The target, a DUF4252 domain-containing protein from Ornithobacterium rhinotracheale: MKKVFLTLSFLAMSLTFAQVTPEFDKRLKDNQLTFDYPKSFENVPVIENAQMPYDFAIKMPNKDFEVRYRIVQALEGKNITAKDIDAYTLIAASNIGGVNKANRIMTLSSNDVKNEFNADFGSVTITEVKGDFTKNKYKYCYLVTLAKDKVATVYIMYLGNNVQEFRSLMDPIINSLKFK

The starting binder, a nanobody (VHH): QVQLQESGGGLVQAGGSLRLSCAASGGPISNYDVAWFRQAPGKAREFAAGIGALDDSTDYEDSVKGRFTISRDNAKNTMYLQMNSLKPEDTAVYYCAADRPRVGGLSRDPNDYDYWGKGTQVTVSS

In silico complex, binder last:
């Protein structure tokens, strides 16, 4: 009885030190991804969302800043191009904010996405957010789409209320998720 | 491939003004983070100012902040650097540079920029 309680306490302490959920850890490993959990963030529950499902979310406590991660495994036998990633970003932005709510979709530097994320392609936009996507908590999404050909596509949704603050808010987490 | 050509350099007295232009061809300048670097005699090439493609955010090296203004005219496919209150220490070759956007904003590292102009000399006399 006492050993079982101590074991449960140790497992609870181990889970307290675990940065990602077991489900997200499996998604990462199955898709050749790593996640370096950033300081000053905490987990938030994933809200079921048919418009734009996601696998994991973290936020800065006491700030209007949340990050959501969606991993989509590559289809067997399909190659991914830079044009595909821009299209995926447009579709995701439309699901997040509605039609015509995003800035231009911008293709990221291939050298930068390789060096920073070990990805082949990347794309970025900023979109307004539909109220029900975040239950009116956030106005904007800085959306980054990364892909490694034949491996996976990842959507990183940086959620906030002030477009001008995204750069500084993203700085501690920008490289948390990478391809192996 | 985008190609960049600077113009507008020259000799100016201290306290004066110049406007540098960077004309782009082979692609729309609006698709790129663009920056001005400068290289004084005997020094490394250093970041002066930049403007981001995604949100037009600007960044300035401390010694030029408040005196230099970067801008972009997408209809003319041209970036500008307005340089006011020029000092002798602003004497340098000024280079226009461009790169596809990166996550998190502009880089100050010249090695992160793929496309470069040939440079234009700015000389500020006492």
């Amino acid at each position: 009885m006492k050993k079982v309680f101590l074991t449960l306490s140790f497992l609870a302490m181990s889970l307290t030190f675990a940065q990602v959920t077991p489900e997200f850890d499996k998604r990462l490993k199955d898709n050749q991804l790593t996640f370096d959990y950033p300081k000053s963030f905490e987990n938030v529950p994933v809200i079921e969302n048919a418009q734009m499902p996601y696998d994991f979310a973290i936020k800065m406590p006491n700030k209007d800043f949340e990050v959501r991660y969606r991993i989509v495994q590559a289809l067997e036998g399909k190659n991914i191009t830079a044009k595909d990633i821009d299209a995926y970003t447009l579709i995701a932005a439309s699901n997040i904010g509605g039609v015509n709510k995003a800035n231009r979709i911008m293709t990221l530097s291939s050298n930068d996405v390789k060096n920073e994320f070990n990805a082949d392609f990347g794309s970025v936009t900023i979109t307004e957010v539909k109220g029900d996507f975040t239950k009116n908590k956030y106005k904007y999404c800085y959306l980054v789409t990364l892909a490694k050909d034949k491996v996976a596509t990842v959507y990183i949704m940086y959620l906030g209320n002030n477009v001008q603050e995204f750069r500084s808010l993203m700085d501690p987490i920008i490289n948390s998720l990478k391809f192996k | 491939q985008v190609q960049l050509q600077e113009s507008g350099g020259g000799l100016v007295q201290a306290g004066g003004s110049l406007r540098l232009s960077c004309a782009a061809s082979g692609g729309p300048i609006s698709n790129y983070d663009v920056a001005w670097f400068r290289q004084a005699p005997g020094k490394a090439r250093e970041f002066a100012a930049g403007i981001g493609a995604l949100d037009d955010s600007t960044d300035y090296e401390d010694s030029v902040k408040g005196r230099f203004t970067i801008s972009r005219d997408n209809a003319k496919n041209t970036m500008y650097l307005q340089m006011n209150s020029l000092k002798p220490e602003d004497t340098a070759v000024y280079y226009c540079a461009a790169d596809r956007p990166r996550v998190g904003g502009l880089s100050r590292d010249p090695n992160d920029y793929d496309y470069w102009g040939k440079g234009t000399q700015v000389t500020v006399s006492s």

The site combines a target loop running from Arg104 to Ser109, strand residues Val124, Ile126, Tyr142 and Val144, helical residues Asp112, Phe117 and Arg167, and Ile174 in another loop. At the start, the binder's CDR1 hydrogen-bonds to Arg104, CDR2 rests on the strands, and CDR3 extends past Ser109 and Asp112 into a hydrophobic patch around Leu108. Numbering is sequential along each chain and follows no antibody scheme. All structures and binding effects here are computed, not measured.

## Trial 1: D109N

The binder bearing D109N is predicted to perform like the starting design, which remains the current lead. Neither Asp nor Asn at this CDR3 position keeps a steady contact with the target. Elsewhere, binder Asp112 no longer sits near the like charge of target Asp112, with no evident benefit.

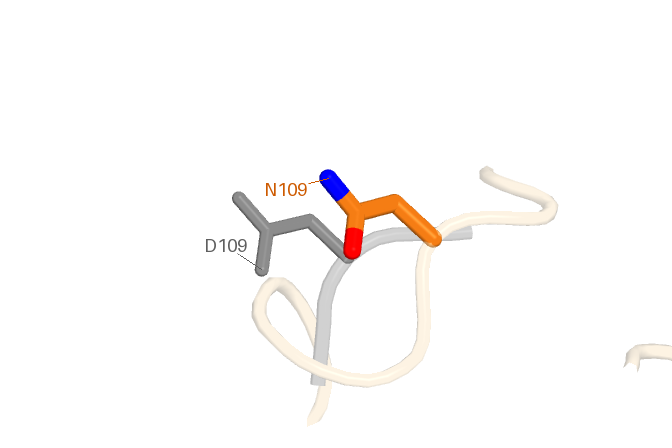
D109N, with no target residue near enough to draw; close-ups show the old side chain in gray, the new one in orange and target residues in blue. Throughout, dashed lines are the polar contacts of just the one model drawn; the text goes by what most predictions agree on, which may be fewer bonds.

## Trial 2: R100G

In the R100G variant, predicted recognition of the target is better. Arg100 in CDR3 lies against target Ser109, whereas Gly100 only grazes Thr107, Leu108 and Ser109. Binder Asp99 and Arg102 gain hydrogen bonds to Ser109, binder Asp55 gains a salt bridge to target Arg167, and two like-charge approaches to target Asp112 disappear. A small, flexible residue probably lets its neighbors settle into better positions. This variant becomes the current lead.

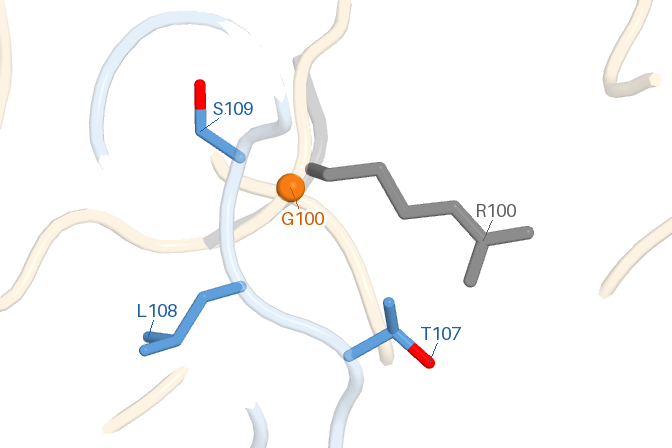
R100G beside target Thr107, Leu108 and Ser109.

## Trial 3: V103P

Once V103P is introduced, the modelled interaction weakens sharply. Val103 in CDR3 nestles against target Leu108, Phe117, Val144 and Ile174. Proline loses Ile174, and its backbone hydrogen bond goes to target Tyr142 instead of Asp112. The binder shifts, and its Asp99 and Pro101 lose their bonds to target Ser109, suggesting that the rigid ring distorts the loop. Val103 stays.

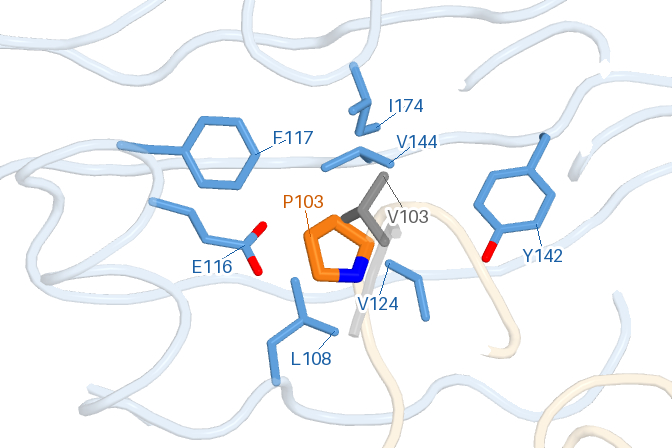
V103P among target Leu108, Phe117, Tyr142, Val144 and Ile174.

## Trial 4: D55Q

The binder bearing D55Q is predicted to underperform the current lead. In CDR2, Asp55 pairs with target Arg167, while neutral glutamine leans on Ile126 and Val163. Binder Gly104 gains backbone hydrogen bonds to target Tyr142 and Arg167, but two bonds to Ser109 go. The gains apparently cannot replace these and the salt bridge, so Asp55 is kept.

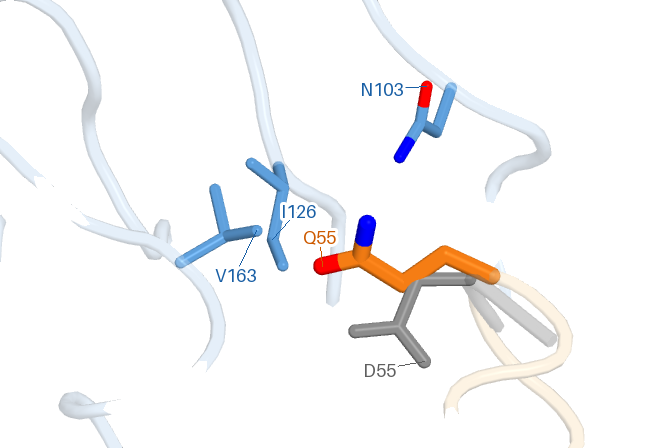
D55Q near target Asn103, Ile126 and Val163, with the old binder laid onto the new pose.

## Trial 5: N31T

In the N31T variant, computed recognition is poorer. Asn31 in CDR1 hydrogen-bonds to target Arg104, but threonine merely brushes Met106, perhaps because its hydroxyl has less reach. Binder Asp59 replaces Asp55 as the partner of target Arg167, and two bonds to target Ser109 are lost. The edit is dropped.

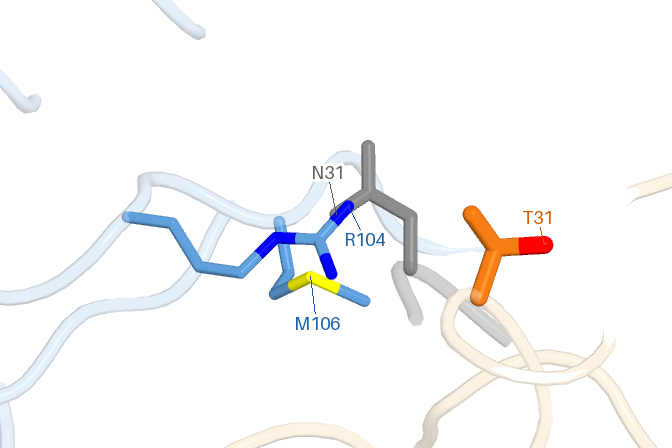
N31T beside target Arg104 and Met106.

## Trial 6: R102Y

Once R102Y is introduced, the predicted interaction weakens greatly. Arg102 in CDR3 lies along target Ser109 and Asp112, hydrogen-bonding to the first and forming a salt bridge with the second. The tyrosine variant cannot be placed reliably, so its contacts are unknown, though losing the positive charge is a plausible cause. Arg102 stays.

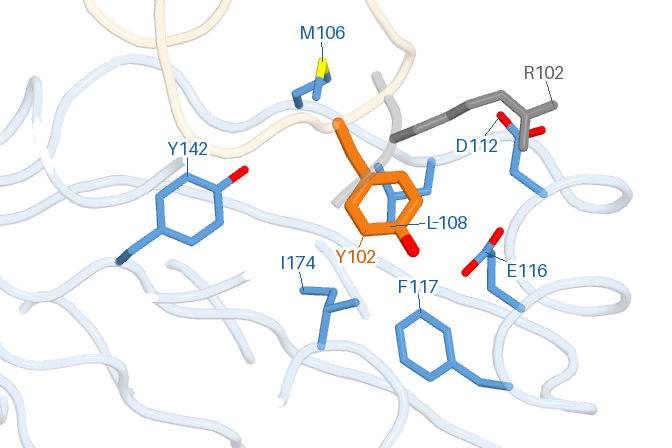
R102Y with target residues including Leu108, Asp112, Glu116 and Phe117.

## Trial 7: P101L

The binder bearing P101L is expected to underperform the current lead. Like Pro101 in CDR3, leucine touches target Met106 and bonds backbone to backbone with Ser109, and it also reaches Leu108. However, binder Asp99 and Arg102 lose their bonds to Ser109, and Asp55 loses its salt bridge. Proline, which is kept, may matter for the shape it gives the loop.

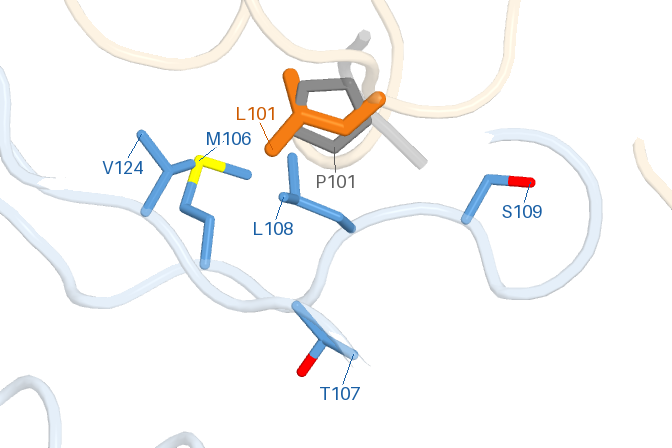
P101L beside target Met106, Leu108 and Ser109.

## Trial 8: S30Q and D55Q

With S30Q and D55Q together, predicted recognition is poorer. Gln30 in CDR1 keeps serine's backbone hydrogen bond to target Arg104 and adds packing there. Gln55 gives up the Arg167 salt bridge for contact with target Ile126, and three bonds to Ser109 vanish. D55Q also fares worse alone, so the effect of S30Q is unclear. Neither is carried forward.

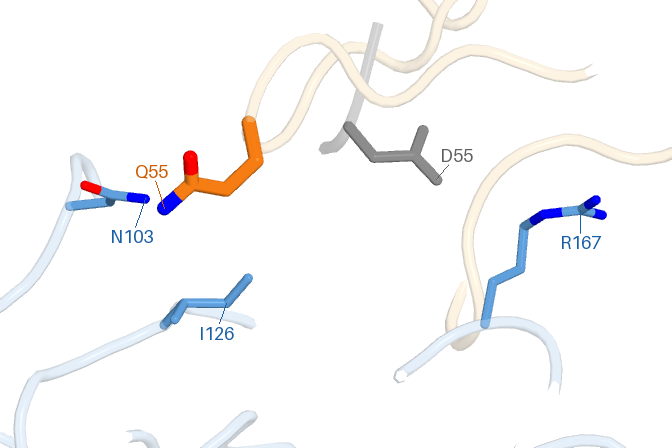
D55Q near target Asn103, Ile126 and Arg167.

## Trial 9: D55Q and D112L

Once D55Q and D112L are introduced, the modelled interaction weakens. Gln55 again trades the salt bridge for target Ile126 and Val163. Binder Asp112 in CDR3 only skims target Ser109 and Asn111, and leucine there finds no lasting partner. The pose shifts and two hydrogen bonds to Ser109 are lost. D112L does not rescue D55Q, and both are dropped.

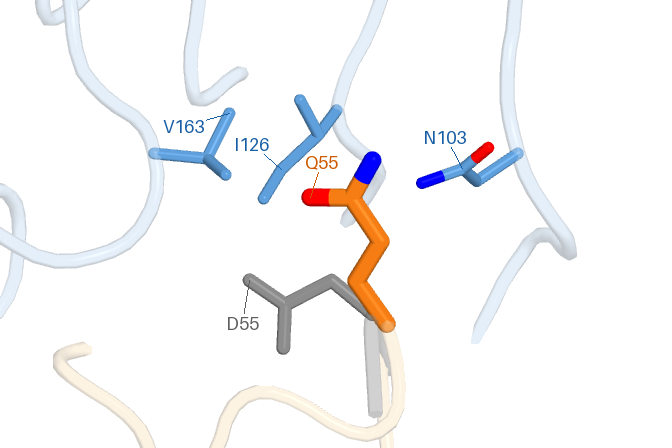
D55Q near target Asn103, Ile126 and Val163, with the old binder superimposed on the new pose.

## Trial 10: L54I and N111S

The binder bearing L54I and N111S is predicted to outperform the current lead. In CDR2, Ile54 keeps leucine's contacts with target Met106, Val124 and Tyr142 and adds Ile126, while binder Asn31 now rests on Met106. In CDR3, Ser111 has the same faint contact with target Asn111 as the asparagine it replaces. Isoleucine's branching may suit the hydrophobic strand surface, but neither edit is tested alone. Both enter the current lead alongside R100G.

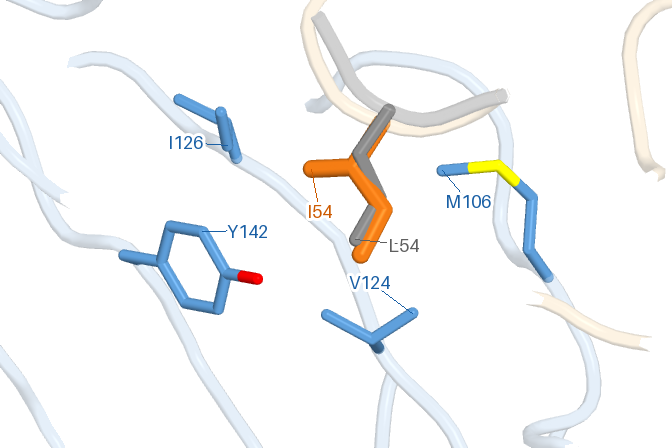
L54I against target Met106, Val124, Ile126 and Tyr142.

## Trial 11: G104Q

In the G104Q variant, predicted recognition is intact but no better. Gly104 in CDR3 lightly touches target Arg167 and Ile174, whereas glutamine lies against Glu116 and Ile174 and hydrogen-bonds to Asn175. Binder Asp99 loses its packing with target Ser109. There seems to be room for a side chain, but the added contacts bring no net gain, and Gly104 stays.

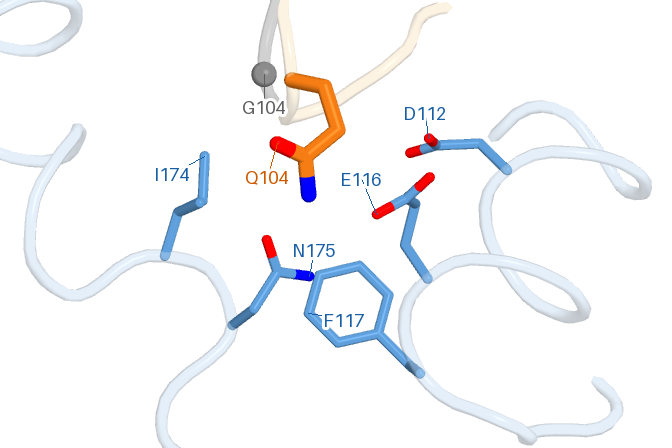
G104Q near target Glu116, Ile174 and Asn175.

## Trial 12: V103R

Once V103R is introduced, the computed interaction weakens severely. Valine sits among target Leu108, Val144 and Ile174. Arginine leaves them to form a salt bridge with Glu116, lying against the like-charged Arg167. The binder shifts and loses bonds to target Ser109. The hydrophobic patch probably cannot accommodate a charge, and the edit is dropped.

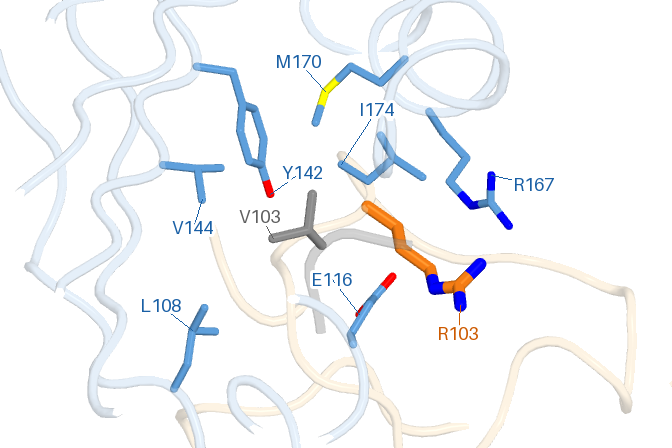
V103R with target Leu108, Glu116, Val144, Arg167 and Ile174.

## Trial 13: A53L and D112S

The binder bearing A53L and D112S is predicted to fall far below the current lead. Beforehand, Ala53 in CDR2 makes a backbone hydrogen bond to target Arg104, and binder Asp112 scarcely reaches target Asn111. The variant has no dependable pose, so contacts cannot explain the result. Crowding by leucine is possible, but the edits are not separated, and neither is kept.

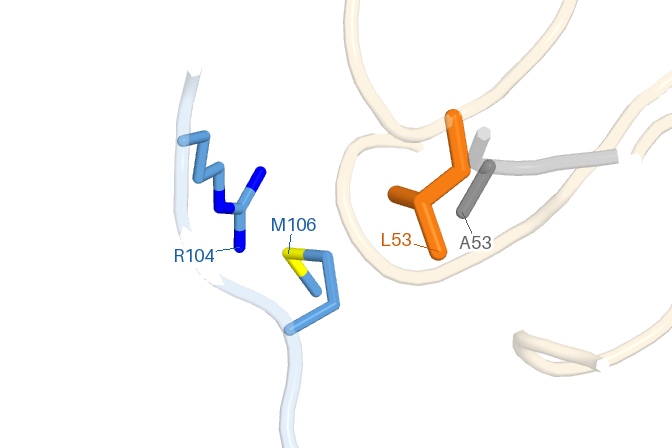
A53L beside target Arg104 and Met106.

## Trial 14: P101V

In the P101V variant, modelled recognition is much poorer. Valine retains proline's contact with target Met106 but loses Leu108 and the backbone pairing with Ser109. Binder Asp99 also lets go of Ser109, and Asn31 of Met106. As with leucine, the likely cost is the loop geometry that proline supports. Pro101 stays.

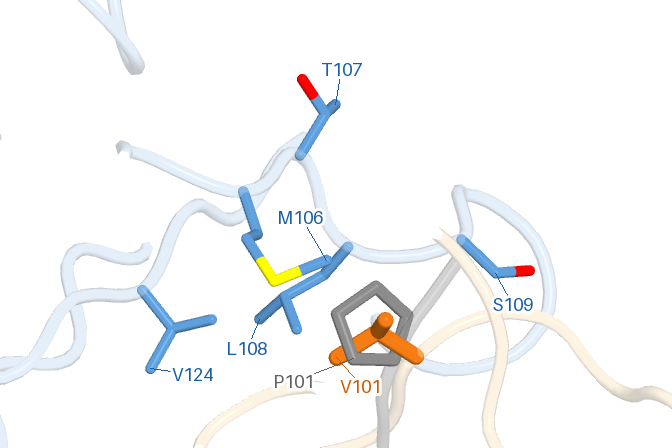
P101V beside target Met106, Leu108 and Ser109.

## Trial 15: R102L and V103E

Once R102L and V103E are introduced, the predicted interaction weakens drastically. Leu102 gives up arginine's bonds to target Ser109 and Asp112 and settles on Leu108, Glu116 and Phe117. Glu103 leaves valine's hydrophobic patch to pair with target Arg167, close to the like-charged Glu116. The pose shifts, as though swapping the charged and hydrophobic positions pulls CDR3 out of register. Both edits are dropped.

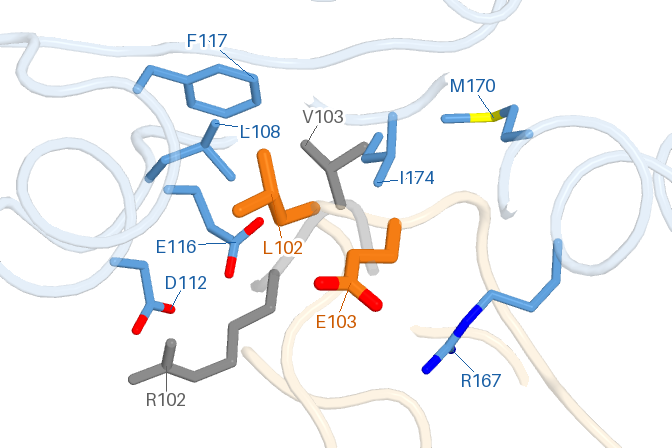
R102L and V103E among target Leu108, Asp112, Glu116, Phe117 and Arg167.

## Trial 16: A53Q and D99H

The binder bearing A53Q and D99H is expected to underperform the current lead by a wide margin. Gln53 touches target Met106 but lacks alanine's backbone bond to Arg104. In CDR3, His99 hydrogen-bonds to target Asp112, where aspartate bonds to Ser109. The binder shifts, and its Arg102 also leaves Ser109. Either edit could be responsible, and neither is kept.

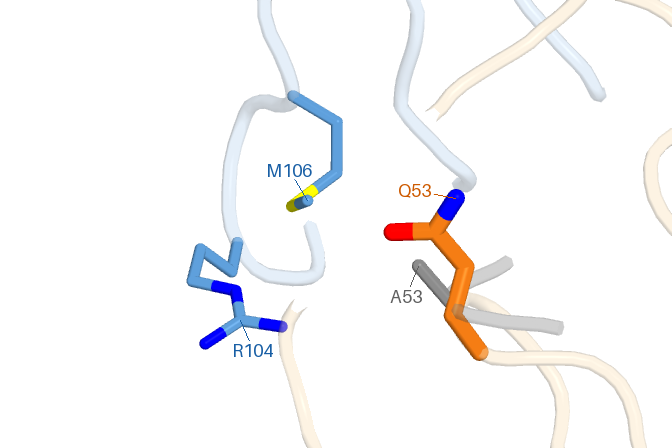
A53Q beside target Arg104 and Met106.

## Trial 17: V103L

In the V103L variant, predicted recognition is better. Leucine keeps valine's contacts with target Leu108, Val144 and Ile174 and adds Phe117 and Tyr142, though the backbone hydrogen bond to target Asp112 goes. The longer nonpolar side chain probably fills the patch more completely. The edit joins the current lead.

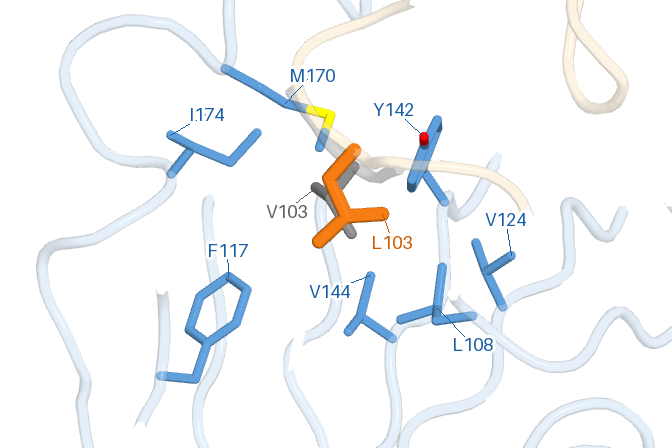
V103L among target Leu108, Phe117, Tyr142, Val144 and Ile174.

## The resulting design

The best design overall carries L54I, R100G, V103L and N111S. It is predicted to bind far better than the start, with a confidently modelled interface.

Its sequence: QVQLQESGGGLVQAGGSLRLSCAASGGPISNYDVAWFRQAPGKAREFAAGIGAIDDSTDYEDSVKGRFTISRDNAKNTMYLQMNSLKPEDTAVYYCAADGPRLGGLSRDPSDYDYWGKGTQVTVSS

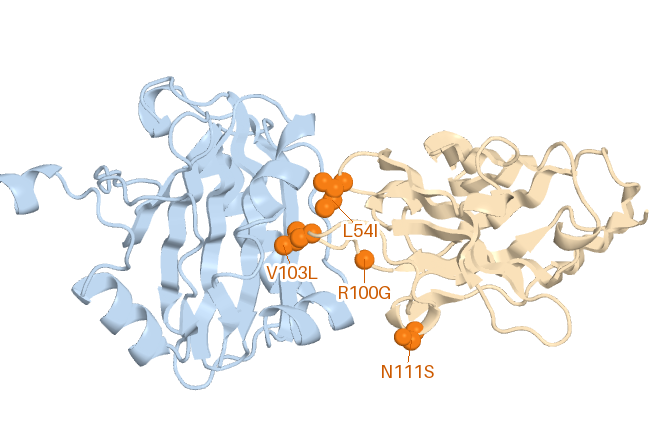
The whole final complex, with the target in pale blue, the binder in pale orange and side chains that differ from the start as orange spheres.

## What this target wants

The predictions favor an interface centered on binder positions 99 to 103. Asp99, the backbone of Pro101 and Arg102 all hydrogen-bond to target Ser109, and Arg102 supplies a positive charge opposite target Asp112. Glycine does better than arginine at 100, and proline better than leucine or valine at 101. Position 103 needs a nonpolar side chain for the patch formed by target Leu108, Phe117, Tyr142, Val144 and Ile174, with leucine the best of those tried.

In CDR2, the predictions favor an aliphatic residue at 54 against target Met106, Val124 and Tyr142, and an acidic one at 55 facing Arg167. Binder Ser30 and Ala53 hold target Arg104 through backbone hydrogen bonds. Keeping 53 small looks prudent, although larger residues are tried only alongside other edits. In CDR1, asparagine is preferred to threonine at 31.

The predictions argue against charge or proline at binder position 103, replacing Pro101 or Arg102, and neutralizing Asp55. They also disfavor new contacts made at the expense of the hydrogen bonds to target Ser109, some of which are lost in every poorer variant that can be placed reliably.